Side-chain substitutions in a nanobody directed at a Spirosoma DUF4844 protein

The target, a DUF4844 domain-containing protein from Spirosoma, had the sequence: MNKPKLTPEAQLARLTFYRNHEKFPNPDWENRELPVPDEPQREKMNKAVNDFIDFLIVLIERGDTEPEEFKENIQAYVDNWDVLHYDTDEIDFIIDVECAVMRVVGVDCSELAL

The starting nanobody, numbered sequentially along its chain, was: QVQLQESGGGLVQAGDSLRLSCTTSGSDFIILPSGWFRQAPGEEREFGASIASNGSTTYADSVKGRFTISRDNAKNTVYLQMNSLKAEDTAVYYCAAYVRPRTPGARSYLYWGQGTQVTVSS

Backbone model:
């Protein structure tokens, strides 16, 4: 069952909040028994998610906001992501955050191949 | 289960060319971005080249202009054409591929080949 879709204005506000806040806090790494990322690694990972957020913002600003259209556009985006720039742990963390971000626009990760 | 198989490595002279191939085998998958990394003796593995599913390519500065990555999706194969080889290109070359099962909701994984030796003599 899909939850009610946020208005475009609410979507933009929530996406902007994600964009401007830390997405990979140290406890998440420590809980997986992984070394805490240094600043360059953290910046790289935040940029990856922020690029995805910026992609979603463009779709919203163009009016391309139907859930099926979001889903199709997101699938194409992740299919073309330069994922080989990241190690397996980084990929897992980035995908987890992108899944949370997708919920803002009404897309459930379980409906995608990620 | 998914397997990556490299081929085409060998011993060549400086200035020569080689073409490496990486074929992904298994069933019910889609190959997403693929790439080549290399590891010289005593060094860490370093990025060489990548190609996204849409054909977009990225190269390390050390190989730009000499190496070309390409793919044949019908054969599940990624190629690395290496021209104007230098002694510093001597390394084990590894392919990597981000592979998606066709099953909706399934997670993709990064797979690595076992490596192929390229030796460039002066």
């Amino acid at each position: 069952m899909n939850k009610p879709k946020l208005t475009p204005e609410a979507q933009l506000a929530r996406l902007t909040f994600y964009r401007n806040h830390e997405k990979f806090p140290n406890p998440d790494w420590e809980n997986r028994e992984l070394p805490v990322p240094d600043e360059p690694q953290r910046e790289k990972m935040n940029k990856a998610v922020n690029d995805f957020i910026d992609f979603l913002i463009v779709l919203i600003e163009r009016g391309d906001t139907e859930p099926e259209e979001f889903k199709e556009n997101i699938q194409a985006y992740v299919d073309n992501w330069d994922v080989l720039h990241y190690d397996t742990d980084e990929i897992d963390f980035i995908i987890d955050v992108e899944c949370a971000v997708m919920r803002v626009v009404g897309v459930d990760c379980s409906e995608l191949a990620l | 289960q998914v397997q990556l198989q490299e081929s085409g490595g060998g011993l060549v002279q400086a200035g020569d060319s080689l073409r490496l191939s990486c074929t992904t085998s298994g069933s019910d998958f889609i190959i997403l971005p693929s790439g080549w990394f290399r590891q010289a003796p005593g060094e860490e593995r370093e990025f060489g080249a990548s190609i996204a599913s849409n054909g977009s390519t990225t190269y390390a500065d050390s190989v730009k202009g000499r190496f070309t990555i390409s793919r044949d999706n019908a054969k599940n194969t990624v190629y690395l054409q290496m021209n104007s080889l230098k002694a510093e290109d001597t390394a084990v070359y590894y392919c990597a591929a981000y592979v998606r099962p066709r099953t909706p909701g399934a997670r993709s994984y990064l797979y690595w080949g076992q490596g192929t030796q390229v030796t460039v003599s002066s």

The site comprised helical target residues such as Asp79, Asn80 and Ile91, the loop from Trp81 to Tyr86, and the C-terminal tail ending in Leu114. The nanobody initially met it with all three CDRs and framework Phe37. All structures and binding outcomes were computational estimates, and none was measured. Each candidate was built from, and compared with, the best design so far, termed the working design.

The first candidate, R100Y with S108H in CDR3, was predicted to destabilize the complex and was discarded. The binder's Arg100 had formed a salt bridge with target Asp79 and packed against Ala113, while Ser108 only grazed target Leu114. Tyrosine cannot supply that charge, but no reliable pose emerged to apportion the loss.

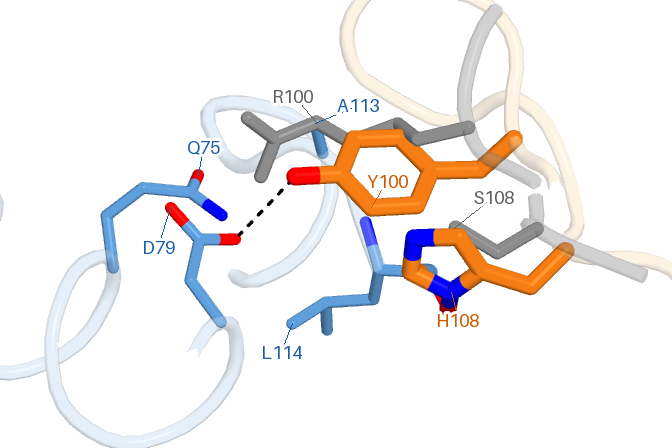
R100Y and S108H near target Gln75, Asp79, Ala113 and Leu114, with old side chains gray, new ones orange and target residues blue. Only one of the repeated predictions is pictured each time, with dashes for its possible hydrogen bonds; a bond that most other predictions lack is treated as absent in the text.

P33I in CDR1 had a positive predicted effect and entered the working design. Proline had rested on target Val83, whereas isoleucine lay against Asp82 and Leu84. Its branched hydrocarbon probably fitted this loop better, although the binder's Ser53 lost a hydrogen bond to the target Asp79 backbone.

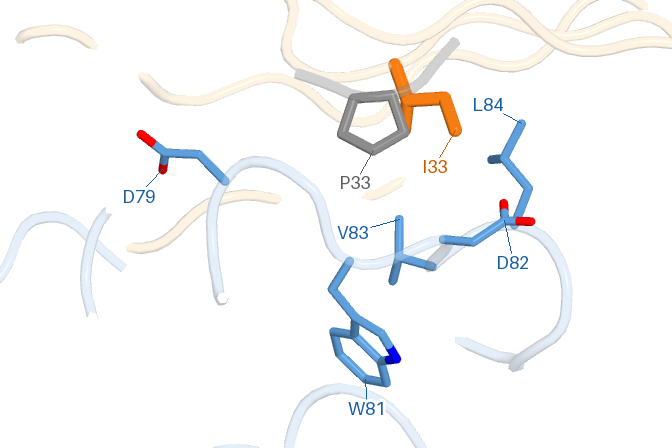
P33I beside target Asp79, Trp81, Asp82, Val83 and Leu84.

Combining S34Y in CDR1 with R100A was predicted to destabilize the complex severely, and neither was kept. Ser34 had scarcely reached target Leu84, while Arg100 had paired with Asp79 and bonded to the Ala113 backbone. No dependable pose was found; lost charge, crowding by tyrosine or both could have been responsible.

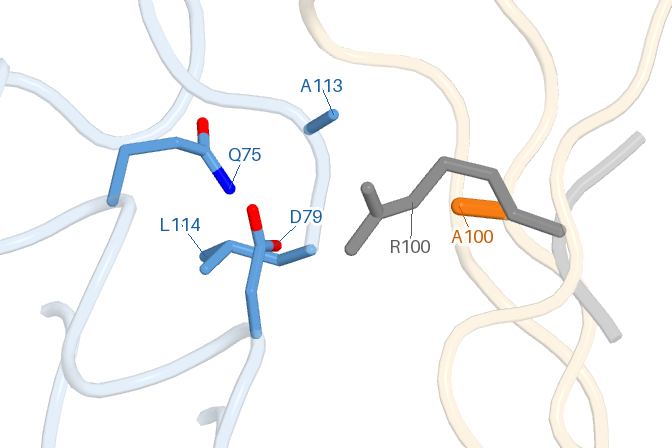
R100A with target Gln75, Asp79, Ala113 and Leu114.

T58S in CDR2 left predicted stability essentially unchanged and was not adopted. Both threonine and serine only brushed target Asp82, so the methyl group seemed dispensable.

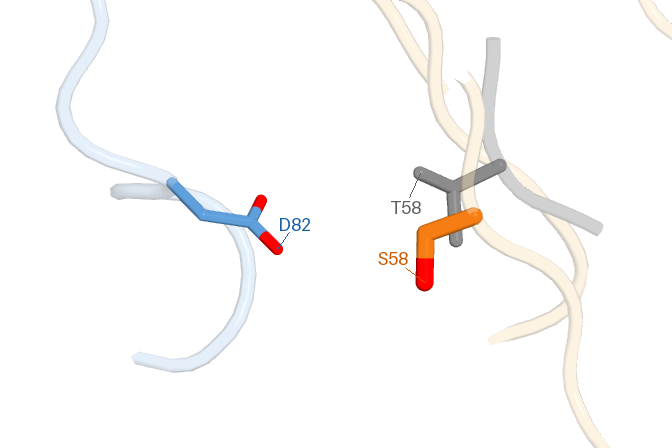
T58S near target Asp82.

S53L in CDR2, together with S108G, was predicted to stabilize the complex, and both were carried forward. Leucine, like serine, lightly touched target Asp79 and Asn80. Glycine kept the main-chain hydrogen bond to target Leu114 but lacked serine's additional bond. Elsewhere, the binder's Arg100 gained packing against Leu114 and Arg107 against Ile95, suggesting that CDR3 had settled closer, though neither substitution was tested alone.

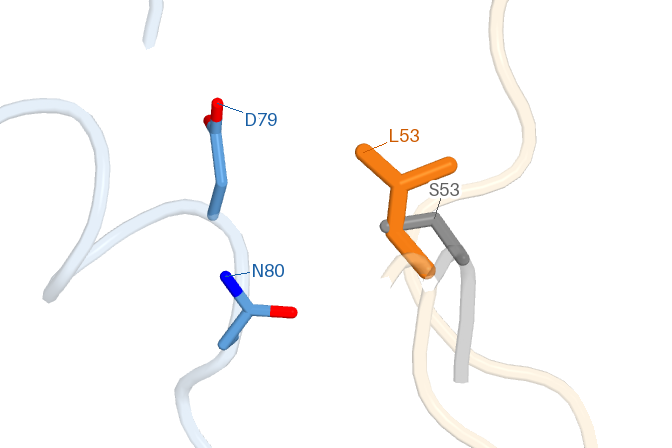
S53L beside target Asp79 and Asn80.

For Y98V in CDR3, the predicted effect was strongly negative, and tyrosine was retained. Tyr98 had packed against target Val83 and Ile91 and hydrogen-bonded to the Leu114 backbone. Valine gave no credible pose, presumably because it could reproduce neither the ring's broad surface nor its hydroxyl.

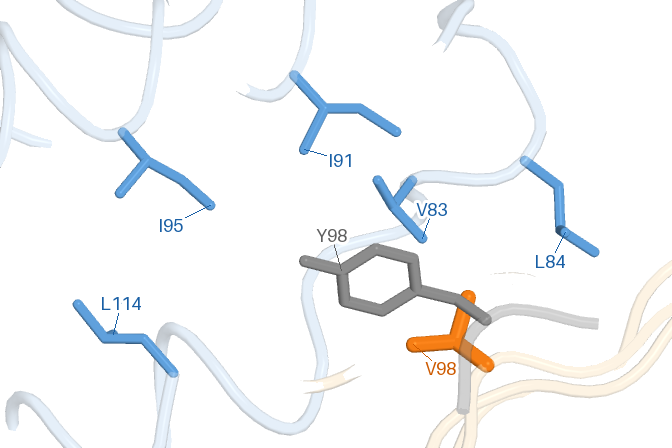
Y98V among target Val83, Leu84, Ile91, Ile95 and Leu114.

The CDR3 pair R100N and R107I was predicted to destabilize the complex and was set aside. Asn100 still packed against target Ala113 but lost the Asp79 salt bridge. Arg107 had lain along target Ile95 and Leu114 and paired with Asp96, whereas isoleucine merely skimmed Leu114. The binder's Arg102 took over the bridge to Asp79, apparently without making up for the two arginines.

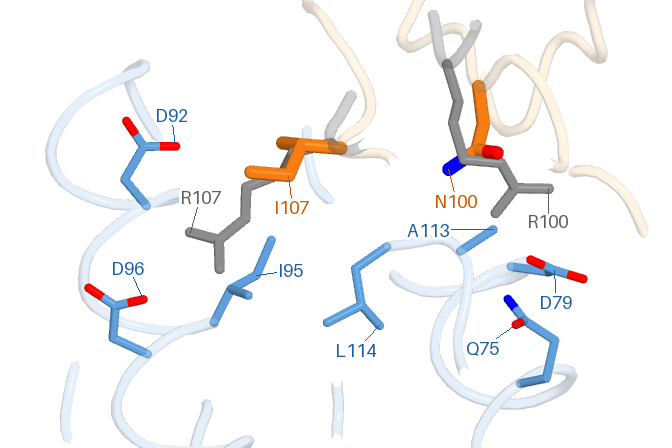
R100N and R107I with target residues including Asp79, Ile95, Asp96 and Leu114.

A negative effect was predicted for N54S in CDR2 with Y98Q, so the working design stood. Ser54 preserved the backbone hydrogen bond to target Asn80 but lost asparagine's additional bonding and packing there. Gln98 reached target Val83 but gave up Ile91 and the bond to Leu114. Either loss could have mattered.

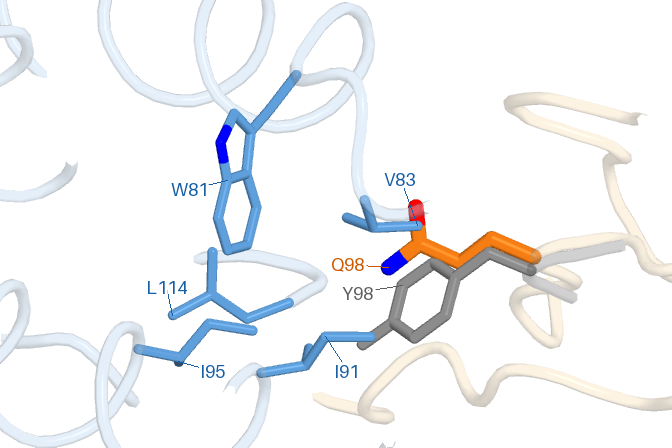
Y98Q among target Trp81, Val83, Ile91, Ile95 and Leu114.

S34A with S50L in CDR2 was predicted to destabilize the complex and was dropped. Alanine, like serine, grazed target Leu84, and Leu50 extended serine's faint contacts with Asp82 and Leu84 to His85. The binder's Ala106 even gained a main-chain bond to target Leu114, so the contacts did not explain the outcome.

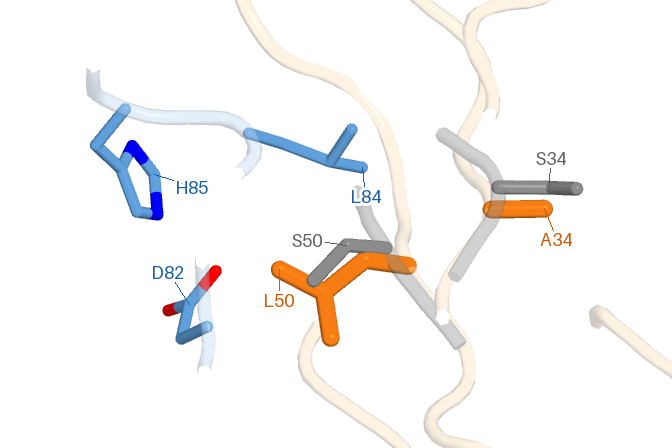
S50L and S34A beside target Asp82, Leu84 and His85.

The predicted effect of the CDR3 charge reversal R102D was positive, and it joined the working design. Neither side chain contacted the target consistently. However, the binder's Gly105 gained main-chain hydrogen bonds to target Ser110 and Leu112, as did Ala106 to Leu114, while Arg100 lost its bond to Ala113 and its packing on Leu114. The benefit was probably indirect, arising from how the loop lay along the target's tail.

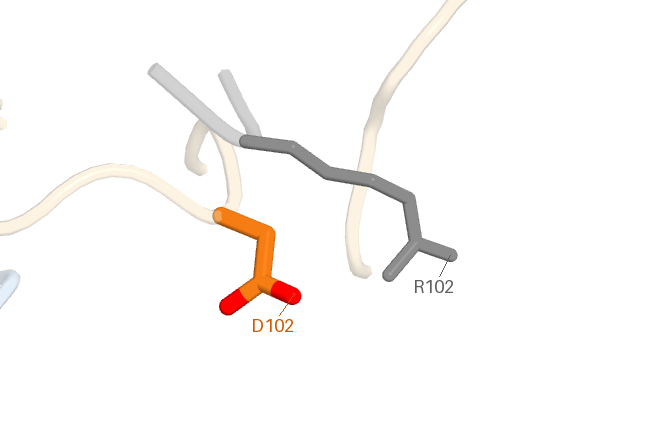
R102D, with no target residue near enough to be drawn.

A96L and Y98A, both in CDR3, were together predicted to destabilize the complex and were not retained. Leu96 packed against target Leu84, which alanine had hardly reached, and the binder's Arg107 gained a salt bridge to Asp92. Ala98, however, kept only a glancing contact with target Val83, and the missing ring plausibly outweighed those gains.

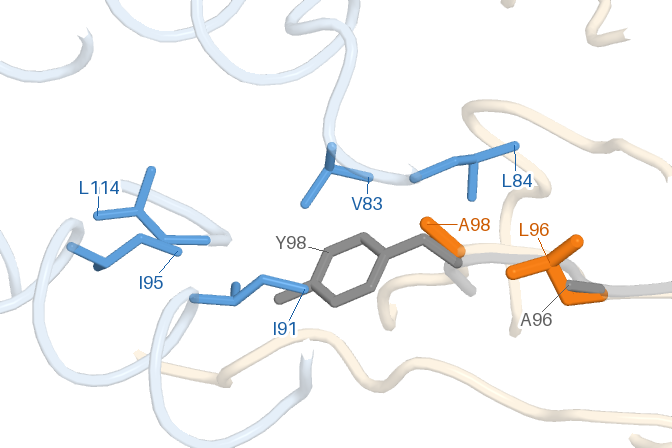
Y98A and A96L among target Val83, Leu84, Ile91, Ile95 and Leu114.

Y98I with R107E had a strongly negative predicted effect and was rejected. The nanobody adopted a different pose, with Ile98 against target Phe17 and Glu107 just touching target Arg103. Both positions thus lost their former partners. In the original pose, glutamate would probably have been repelled by target Asp96.

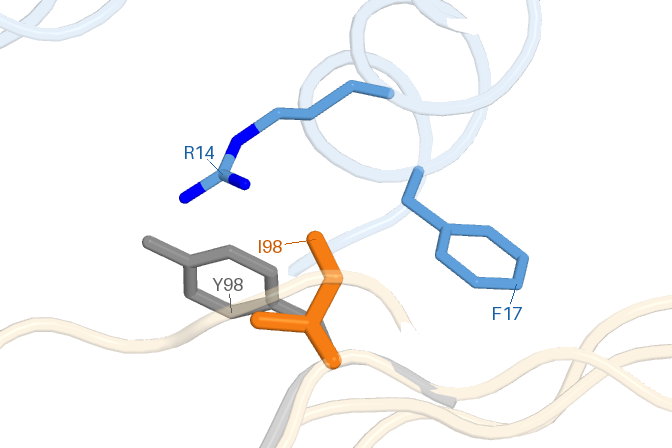
Y98I near target Arg14 and Phe17, with the old binder laid onto the new pose.

The reversion G108S was predicted to be roughly neutral, and glycine stayed. Serine formed a main-chain hydrogen bond with target Leu114, which glycine by then only brushed. This may have been offset by the loss of the binder's bonds from Tyr98 to Leu114 and from Gly105 to Ser110 and Leu112.

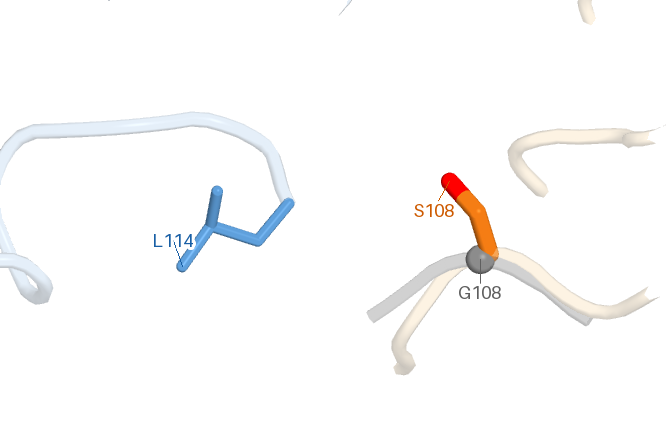
G108S beside target Leu114.

Y98E combined with R107G was predicted to destabilize the complex greatly, and neither was adopted. No trustworthy pose was obtained. Glutamate would have placed a charge against nonpolar target Val83 and Ile91, while glycine removed the side chain that had engaged Ile95, Asp96 and Leu114.

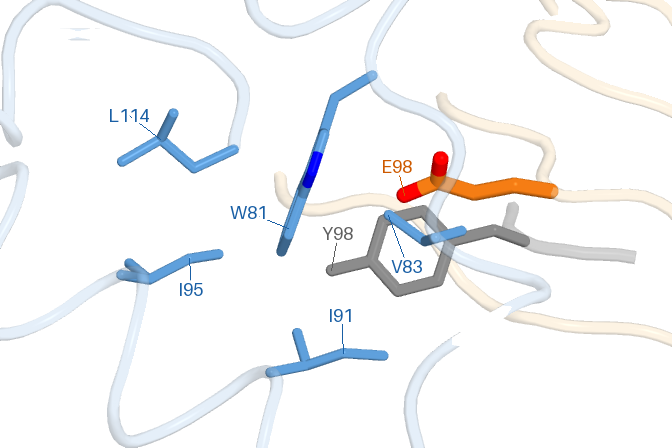
Y98E among target Trp81, Val83, Ile91, Ile95 and Leu114.

I30S in CDR1, paired with G108S, was predicted to stabilize the complex, and this became the working design. Position 30 made no lasting target contact before or after, while Ser108 hydrogen-bonded to the target Leu114 backbone. The binder's Arg100 regained its bond to Ala113, Arg107 bridged to Asp92 and Tyr109 packed against Thr88. In exchange, binder Leu32 left Asp79, Asn54 lost a bond to Asn80, and Tyr98 its bond to Leu114. Since G108S alone had been neutral, I30S seemingly contributed indirectly, perhaps only in combination.

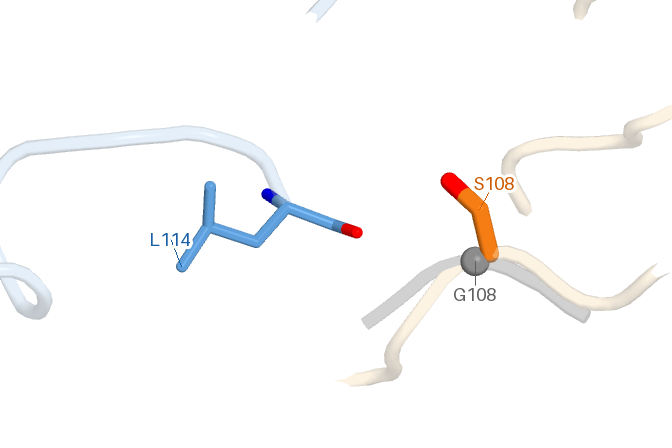
G108S next to target Leu114.

For S34N with Y98M, the predicted effect was strongly negative, leaving the working design unchanged. Ser34 had been marginal at target Leu84, whereas Tyr98 had covered Val83 and Ile91. No convincing pose resulted. Flexible methionine may have been a poor replacement for the ring, although asparagine's share could not be separated.

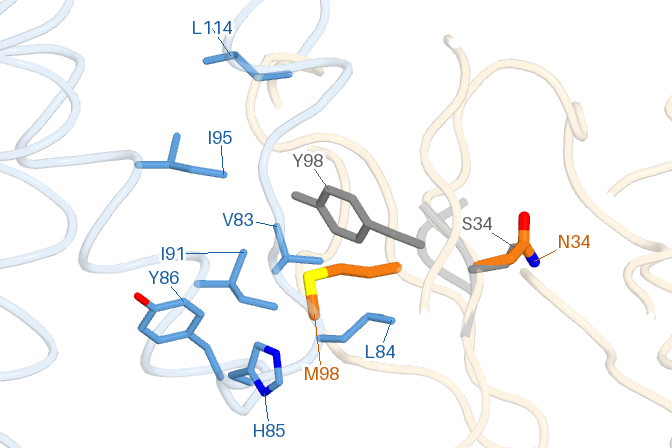
Y98M and S34N laid onto the earlier design's pose, near target residues including Val83, Leu84 and Ile91.

The best design overall carried I30S, P33I, S53L and R102D, with position 108 restored to serine. It had a confidently modelled interface and was predicted to form a far more stable complex than the starting nanobody. Its sequence was: QVQLQESGGGLVQAGDSLRLSCTTSGSDFSILISGWFRQAPGEEREFGASIALNGSTTYADSVKGRFTISRDNAKNTVYLQMNSLKAEDTAVYYCAAYVRPDTPGARSYLYWGQGTQVTVSS

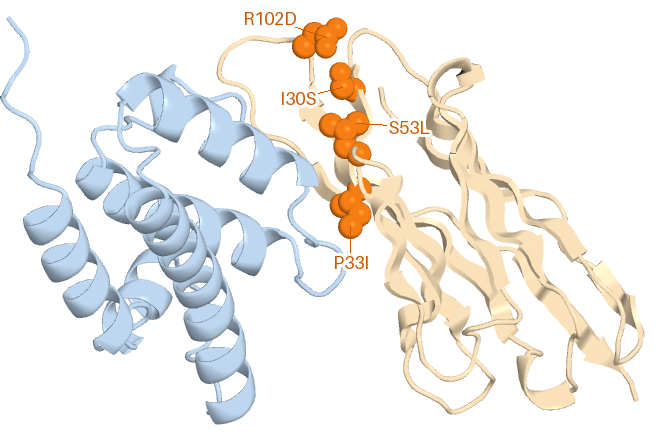
The final complex, with the target pale blue, the binder pale orange and side chains differing from the start as orange spheres.

Taken together, the predictions favored a nonpolar core flanked by positive charges. The binder's Tyr98 covered target Val83 and Ile91, and every candidate replacing it fared worse, although only valine was tested alone. Binder Ile33 and Phe37 met target Leu84, with Phe47 against His85, Tyr109 against Thr88 and Leu110 against Ile91. Long, basic side chains suited the acidic residues, with binder Arg100 reaching target Asp79, and Arg107 reaching Asp92 and Asp96 while packing along Ile95. Binder Leu53 and Asn54 engaged target Asp79 and Asn80, and a small residue at 108 bonded to the backbone of the target's tail. Away from direct contact, the predictions preferred Asp102 and, alongside Ser108, Ser30. They argued against removing the ring at 98 or the charges at 100 and 107, and gave no support to changing Ser34 or Ser50, though these arginines and serines were only ever replaced in paired substitutions.